Researcher: The target is the bacterial copper chaperone CopZ: MATATSMTFTVQGLHCTGCADTLGSALRNLDGVIRARVDYETGQMEVRFDPDRVSEDDVRERIRASGFEPD

The starting antibody Fv is: VH: QVQLVQSGSELKKPGASVKVSCKASGYDITNYLIHWVRQAPGQGLEWMGWILAKFNIQTYADDFKGRFVFSLDTSVSTAYLQISSLKAEDTAVYYCARQRRRLPGFDYWGQGTLVTVSS VL: DIVMTQSPLSLPVTPGEPASISCKSSQSLFASYTGKNHLAWYLQKPGQSPQLLIYWASTRASGVPDRFSGSGSGTDFTLKISRVEAEDVGVYYCKQDYKGQAFGQGTKLEIK

Structure prediction before any mutation:
Amino acid sequence: MATATSMTFTVQGLHCTGCADTLGSALRNLDGVIRARVDYETGQMEVRFDPDRVSEDDVRERIRASGFEPD
Amino acid sequence: QVQLVQSGSELKKPGASVKVSCKASGYDITNYLIHWVRQAPGQGLEWMGWILAKFNIQTYADDFKGRFVFSLDTSVSTAYLQISSLKAEDTAVYYCARQRRRLPGFDYWGQGTLVTVSS
Amino acid sequence: DIVMTQSPLSLPVTPGEPASISCKSSQSLFASYTGKNHLAWYLQKPGQSPQLLIYWASTRASGVPDRFSGSGSGTDFTLKISRVEAEDVGVYYCKQDYKGQAFGQGTKLEIK
């Protein structure tokens, strides 16, 4: 039963909105991610993904590889 | 020391293509963004988009979706701008510029590449 | 689509006197989670590439003299030069980096 899963992160270490946009792009480039966006009013990143193709840990690793800390 | 060195000026006819290079040295390009900025003669600066080197991801400003392609060859630390189907209105100086991944601002710029498109 | 509007477009000044350049954005540039106004200033000296002066509206970039200062918030921003020097001539651009990137049209600073 492959249904999309949503999760929300507070992104640490962001000091520019363009930097946040690049993180969103890096997550959307990860296979299995359906949607990723940063809400600049809350500082939260929402990621929707297919749990059969990508795990929560894979998402967290991509965030770290992009130079940011999840949570 | 950080440098962005761009390829030399180009004279092209309408309908041709051009590829501008931007060679980075003195830093690891995978930890930074490369932006492209256009300046038509006598005009202001116009942002074209960026490439995120680590993942080879491109984002284009709306006016530059189409004939403009950003690419990267990390083996030679070089970013490229390719413009196809050149028009006279593409005549401009094209700059590459670096942005730190976590901080705003374009802190180092290439010297610019003049592309002239004329009959 | 954030539009950046600068004034004046041309600014003749006498050396040693102050100069002030205004930049207005069509939308607020404040991001609550960063606590910053996402506005930068650049100088393009004659025949040169642009150079970064100010980011986050008021933070001077490395190596920029303290006679340059930025202020403002939301939609209204100002660059001030407390005492203009001959080396300050060129075109000044504001740029937003709140959503995408967009430059103002430029302010040409000239010595009278």
């Amino acid at each position: 039963m492959a249904t999309a899963t949503s999760m929300t992160f507070t992104v640490q270490g962001l000091h520019c909105t363009g930097c946040a946009d690049t993180l969103g792009s890096a997550l959307r480039n990860l296979d299995g991610v359906i949607r990723a966006r940063v809400d600049y009013e809350t500082g939260q990143m929402e990621v929707r993904f297919d749990p059969d193709r990508v795990s929560e840990d894979d998402v967290r690793e991509r965030i770290r590889a992009s130079g940011f800390e999840p949570d | 020391q950080v440098q962005l060195v761009q390829s030399g000026s180009e004279l092209k006819k309408p309908g041709a293509s051009v590829k501008v290079s931007c060679k980075a040295s003195g830093y690891d390009i995978t930890n930074y963004l490369i932006h492209w900025v256009r300046q038509a003669p006598g005009q202001g600066l116009e942002w074209m988009g960026w490439i995120l080197a680590k993942f080879n991801i491109q984002t284009y400003a709306d006016d530059f979706k189409g004939r403009f392609v950003f690419s990267l060859d990390t083996s030679v630390s070089t970013a490229y701008l390719q413009i196809s189907s050149l028009k006279a209105e593409d005549t401009a100086v094209y700059y590459c510029a670096r942005q730190r991944r976590r901080l705003p601002g374009f802190d180092y710029w290439g010297q610019g590449t003049l592309v002239t498109v004329s009959s | 689509d954030i539009v950046m509007t600068q004034s004046p477009l041309s600014l003749p000044v006498t050396p040693g006197e102050p100069a002030s350049i205004s930049c207005k954005s069509s939308q607020s540039l404040f991001a609550s989670y960063t606590g910053k106004n996402h506005l930068a200033w650049y100088l393009q000296k004659p025949g040169q590439s642009p150079q970064l002066l100010i980011y986050w509206a008021s933070t001077r970039a490395s190596g920029v003299p303290d006679r340059f200062s930025g202020s403002g918030s939301g939609t209204d921003f100002t660059l001030k030069i407390s005492r203009v020097e001959a080396e300050d001539v060129g075109v000044y651009y504001c740029k937003q980096d709140y959503k995408g990137q967009a430059f103002g049209q430029g302010t040409k600073l000239e010595i009278k």

Modeller: The structures and binding effects here are model predictions, so experiments might show something different.

Researcher: Numbering each chain sequentially, with H: for heavy, L: for light and no prefix for CopZ, what do L:S32D and L:Y33N in CDR-L1 do alongside L:W56Y in CDR-L2?

Modeller: The mutant is computed to be unfavorable. It adds a charge and sheds aromatic surface, but neither design can be placed reliably on CopZ, so contacts offer no explanation. The start remains the reference.

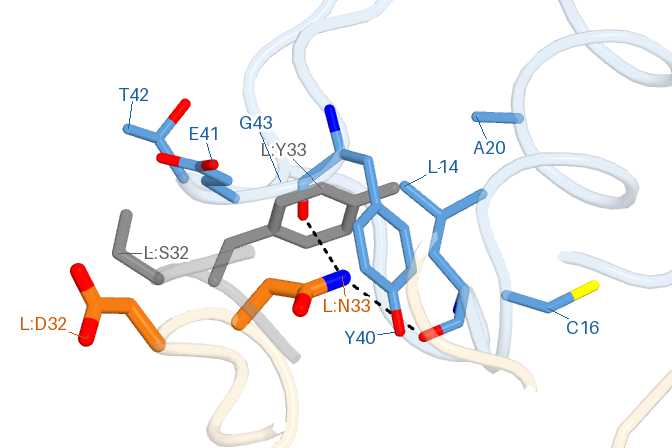
L:Y33N and L:S32D near CopZ's L14 and Y40 to G43, with old side chains gray, new ones orange and target residues blue. Dashes in these pictures mark polar contacts in a single prediction; a bond that most other predictions lack is treated as absent in the text.

Researcher: What about L:K36Y in CDR-L1?

Modeller: That change is computed to be favorable and gives the new reference. A credible pose emerges, with the tyrosine grazing H15. A neutral ring may suit that histidine's loop better than a flexible cation, though so light a contact is a thin explanation.

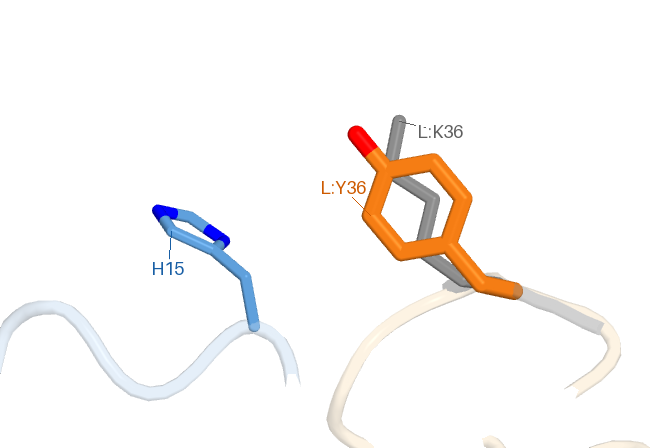
L:K36Y beside CopZ's H15.

Researcher: And H:R101L in CDR-H3, with L:Y33H and L:H38D in CDR-L1?

Modeller: They come out about neutral, so the reference stands. Leucine gives up arginine's hydrogen bond to the S66 backbone. L:H33 leaves T17 and gains backbone bonds at E41 and T42, while L:D38 trades packing on C16 and T17 for a bond to Y40. Gains and losses may cancel.

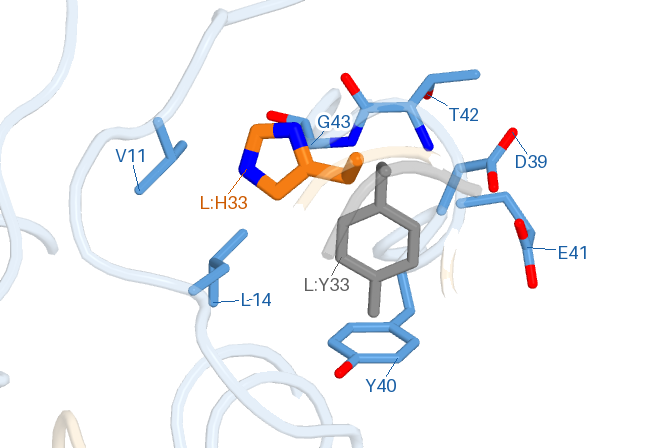
L:Y33H with CopZ's L14 and D39 to G43.

Researcher: What does H:R101L do alone?

Modeller: The prediction hardly moves, and the change is set aside. Light contacts with C19, T22, S66 and F68 replace the S66 bond, and H:L52 settles against T22. That bond appears replaceable.

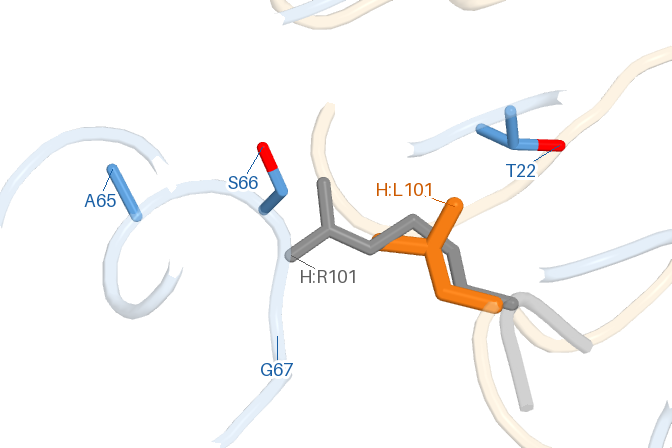
H:R101L near CopZ's T22, A65, S66 and G67.

Researcher: How about H:I57K in CDR-H2, H:Q99N in CDR-H3 and L:Y98F in CDR-L3?

Modeller: This set is computed to be strongly unfavorable, and the pose becomes uncertain. In the reference, H:I57 lies against helix residues S25, A26 and N29, H:Q99 grazes C16 and C19, and L:Y98 holds T17. Lysine may suit that uncharged patch poorly, but its effect isn't isolated.

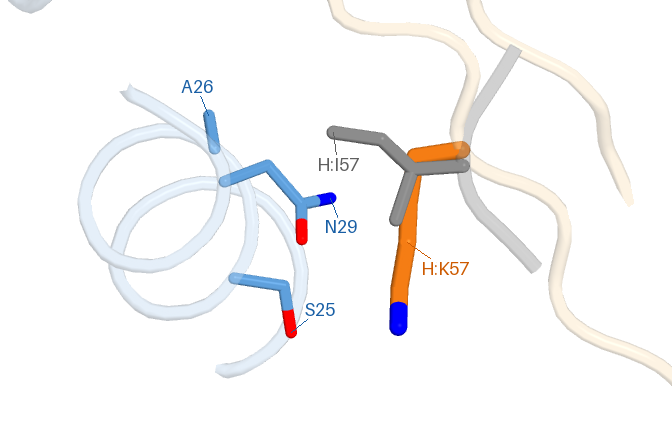
H:I57K with CopZ's S25, A26 and N29.

Researcher: Suppose H:R101L and L:H38D come with L:A31I in CDR-L1?

Modeller: Together they are computed to be favorable, and all three enter the reference. Where alanine only brushed T17, L:I31 packs against C16 and T17. L:D38 hydrogen-bonds to T17's side chain and backbone, where histidine merely packed. H:L101 again forgoes the S66 bond, and H:R102 reaches G67. Since H:R101L alone is neutral, a better fit around T17 seems likely to matter, though neither light-chain change can take sole credit.

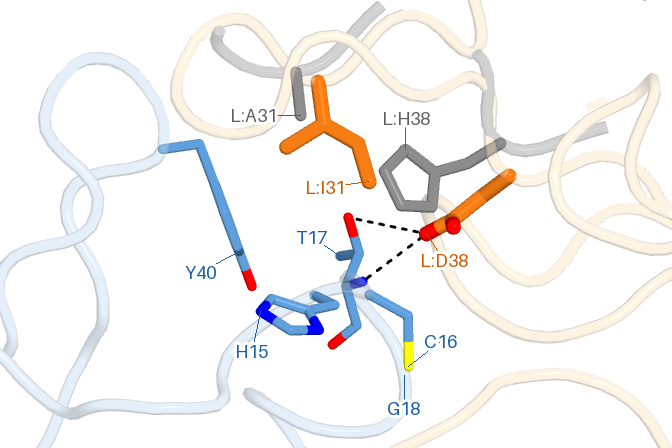
L:H38D and L:A31I around CopZ's H15 to G18 and Y40.

Researcher: What follows from H:L33V in CDR-H1?

Modeller: Valine is computed to be favorable and is carried forward. The shorter side chain eases off helix residue T22, while L:Y36 closes on H15 and L:I31 loses C16. Less bulk may let the antibody sit better overall.

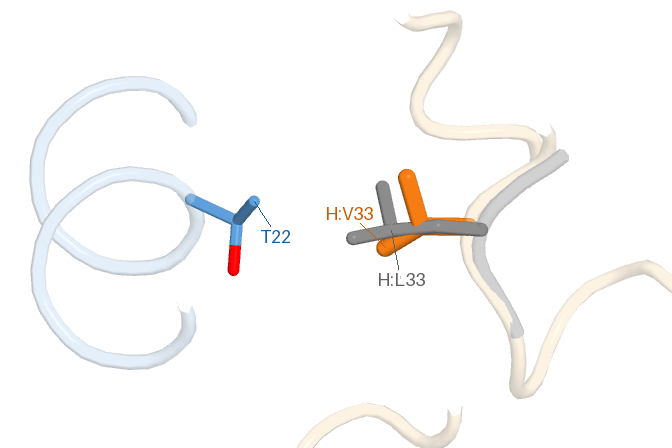
H:L33V beside CopZ's T22.

Researcher: And H:F55L in CDR-H2, with L:Y33R and L:Y98W?

Modeller: The combination is computed to be unfavorable by a wide margin. L:R33 adds bonds to the L14 and Y40 backbones, and L:W98 extends to Y40 and E41. However, H:L55 loses phenylalanine's contact with A65, H:K54 loses its bond there, and L:I31 and L:T34 leave T17 and H15. Those losses may outweigh the gains.

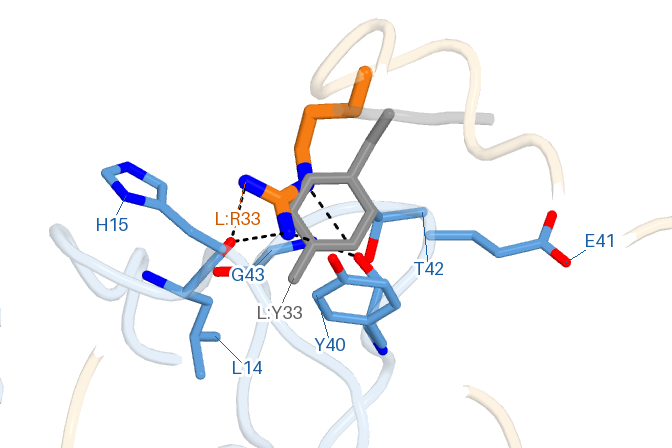
L:Y33R with CopZ's L14, H15 and Y40 to G43.

Researcher: What of H:L103F in CDR-H3, plus L:S32Q and L:Y33E?

Modeller: This mutant is computed to be very unfavorable. L:Q32 lacks serine's hydrogen bond to E41, and L:E33 lies against that same glutamate, possibly repelling it. H:W50 also leaves S25, while H:F103 only skims C16 and C19, as leucine did.

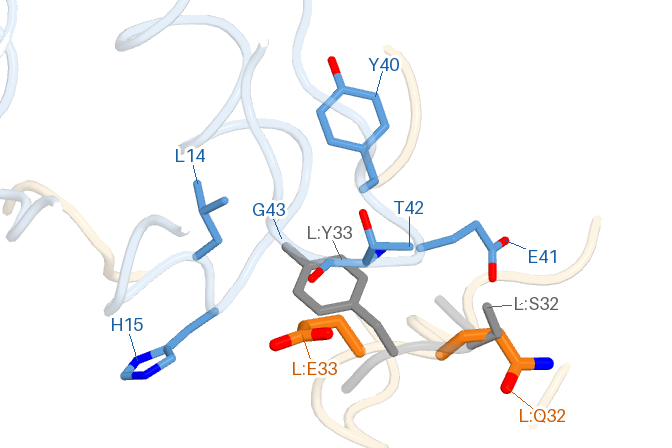
L:Y33E and L:S32Q near CopZ's Y40 to G43.

Researcher: How does L:W56H fare?

Modeller: It is computed to be roughly neutral, so tryptophan stays. Both rings rest on H15 and bond to its backbone, suggesting that either ring's NH can serve. Elsewhere, H:L103 gains H15 and H:K54 loses its A65 bond.

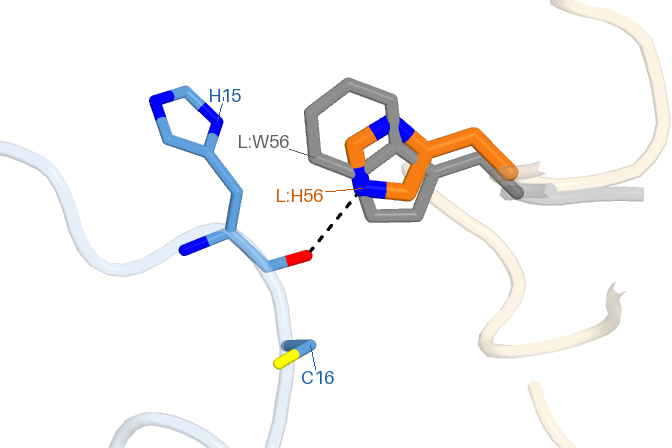
L:W56H beside CopZ's H15 and C16.

Researcher: And H:L103G, L:Y33F and L:D38Y together?

Modeller: A large unfavorable effect is computed. L:Y38 bonds to the L14 backbone in place of aspartate's bonds to T17. L:D97 loses its backbone bond to G18, H:P104 leaves C16, and L:T34 leaves H15. L:F33 adds contact with E41, and H:G103 remains peripheral. The bulky tyrosine may disturb the fit around T17, although glycine could also loosen CDR-H3.

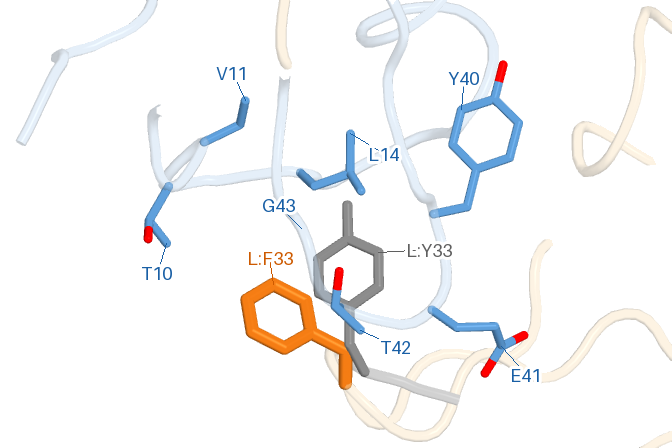
L:Y33F with CopZ's L14 and Y40 to G43.

Researcher: What happens with H:V33H, H:I57T and, in CDR-L3, L:D97N?

Modeller: They are computed to be highly unfavorable, leaving no dependable pose. In the reference, H:V33 grazes T22, H:I57 covers S25 and N29, and the L:D97 backbone bonds to T17 and G18. Added bulk, less hydrophobic surface or the lost charge could each contribute.

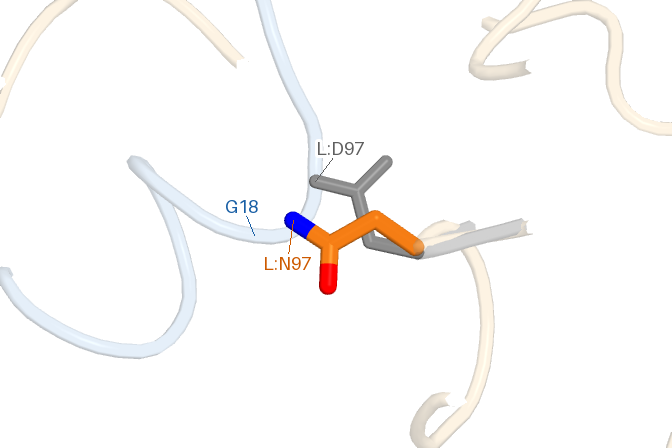
L:D97N near CopZ's G18, with the mutant laid onto the reference's pose.

Researcher: How about H:R100Y and H:R102M in CDR-H3, with L:I31H?

Modeller: That mutant is computed to be sharply unfavorable. H:Y100 loses arginine's faint touch on C19, while H:M102 keeps F68 and adds G67. L:H31 swaps packing on T17 for a hydrogen bond and meets Y40, and L:D97 loses its T17 bond. Disruption there, or removing two positive charges facing an acidic target, might be responsible.

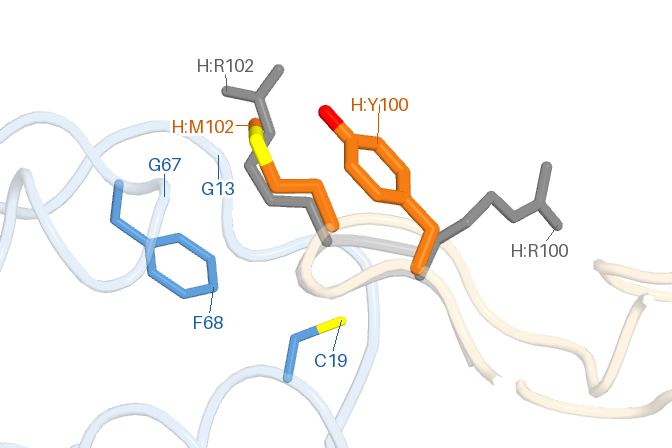
H:R102M and H:R100Y with CopZ's G13, C19, G67 and F68.

Researcher: And H:T30I in CDR-H1, with L:F30L and L:Y33H in CDR-L1?

Modeller: These are computed to be favorable, and the reference takes all three. Neither position 30 contacts CopZ steadily, before or after. L:H33 keeps tyrosine's contacts with T42 and G43, adds E41, and bonds to the L14 and Y40 backbones. L:I31 regains C16 as L:D38 leaves it. A compact polar ring plausibly suits this exposed backbone. Still, the change isn't isolated, it also appears in a neutral mutant, and arginine makes the same bonds in a strongly unfavorable one.

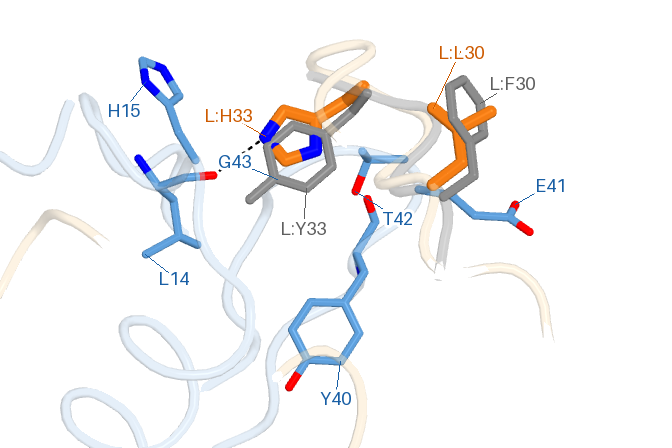
L:Y33H and L:F30L with CopZ's L14, H15 and Y40 to G43.

Researcher: What does H:L101T do?

Modeller: Threonine is computed to be unfavorable. It still skims C19, S66 and F68 but misses G67. H:R102 also stops packing on G67, and L:H33 on E41. Leucine's longer side chain may help position its neighbors.

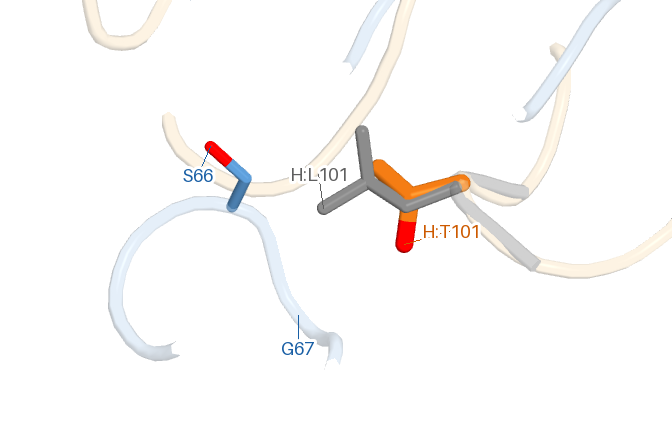
H:L101T beside CopZ's S66 and G67.

Researcher: And H:L103E?

Modeller: No real difference is computed, so leucine stays. Both side chains only brush C16 and C19, perhaps leaving the new charge exposed to water.

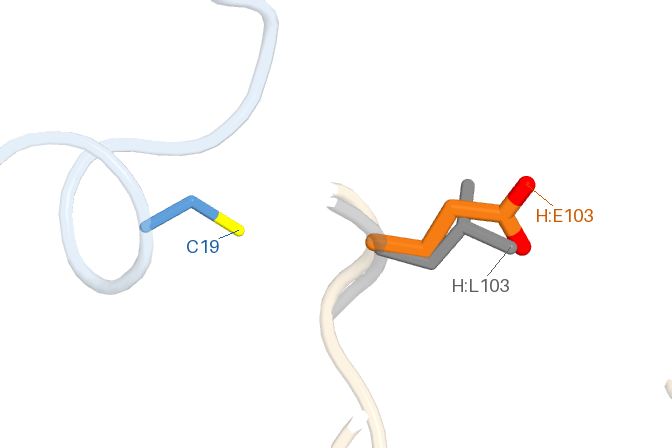
H:L103E near CopZ's C19.

Researcher: Which design is best overall?

Modeller: The one carrying H:T30I, H:L33V, H:R101L, L:F30L, L:A31I, L:Y33H, L:K36Y and L:H38D. It is computed to be far more favorable than the start, with moderate confidence in its interface.

Its sequence is: VH: QVQLVQSGSELKKPGASVKVSCKASGYDIINYVIHWVRQAPGQGLEWMGWILAKFNIQTYADDFKGRFVFSLDTSVSTAYLQISSLKAEDTAVYYCARQRLRLPGFDYWGQGTLVTVSS VL: DIVMTQSPLSLPVTPGEPASISCKSSQSLLISHTGYNDLAWYLQKPGQSPQLLIYWASTRASGVPDRFSGSGSGTDFTLKISRVEAEDVGVYYCKQDYKGQAFGQGTKLEIK

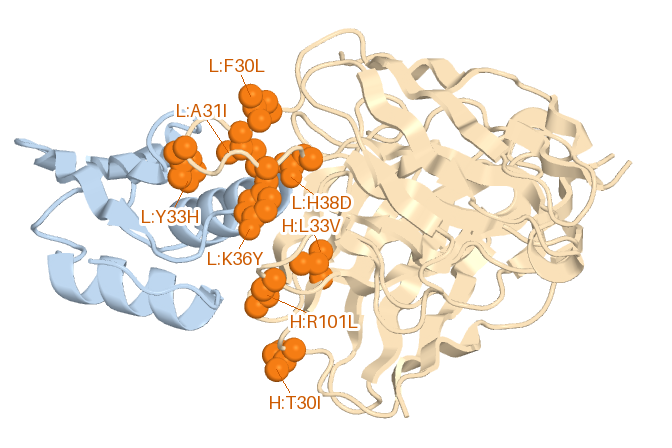
The final complex, with CopZ pale blue, the antibody pale orange and side chains that differ from the start as orange spheres.

Researcher: What does CopZ want from a binder?

Modeller: The predictions favor a light chain fitted around H15 to G18. The rings of L:Y36 and L:W56 join L:T34 at H15, hydrophobic L:I31 covers C16 and T17, and short, polar L:D38 bonds to T17. The backbones of L:D97 and L:Y98 add further bonds, while L:H33 offers a polar ring to L14 and Y40 to G43.

On the heavy chain, they favor aromatic or aliphatic side chains against the helices: H:W50 at T22 and S25, H:F55 at A26, R62 and A65, and H:I57 at S25 and N29. H:K54 and H:R102 bond to the A65 and G67 backbones, and H:P104 rests on C16. Single changes support the smaller H:V33 and argue against threonine in place of H:L101.

More tentatively, because these changes come in groups, the predictions disfavor an acid beside E41, a bulky replacement for L:D38, polar replacements for H:I57, and new contacts gained at the expense of those with T17, G18 or A65.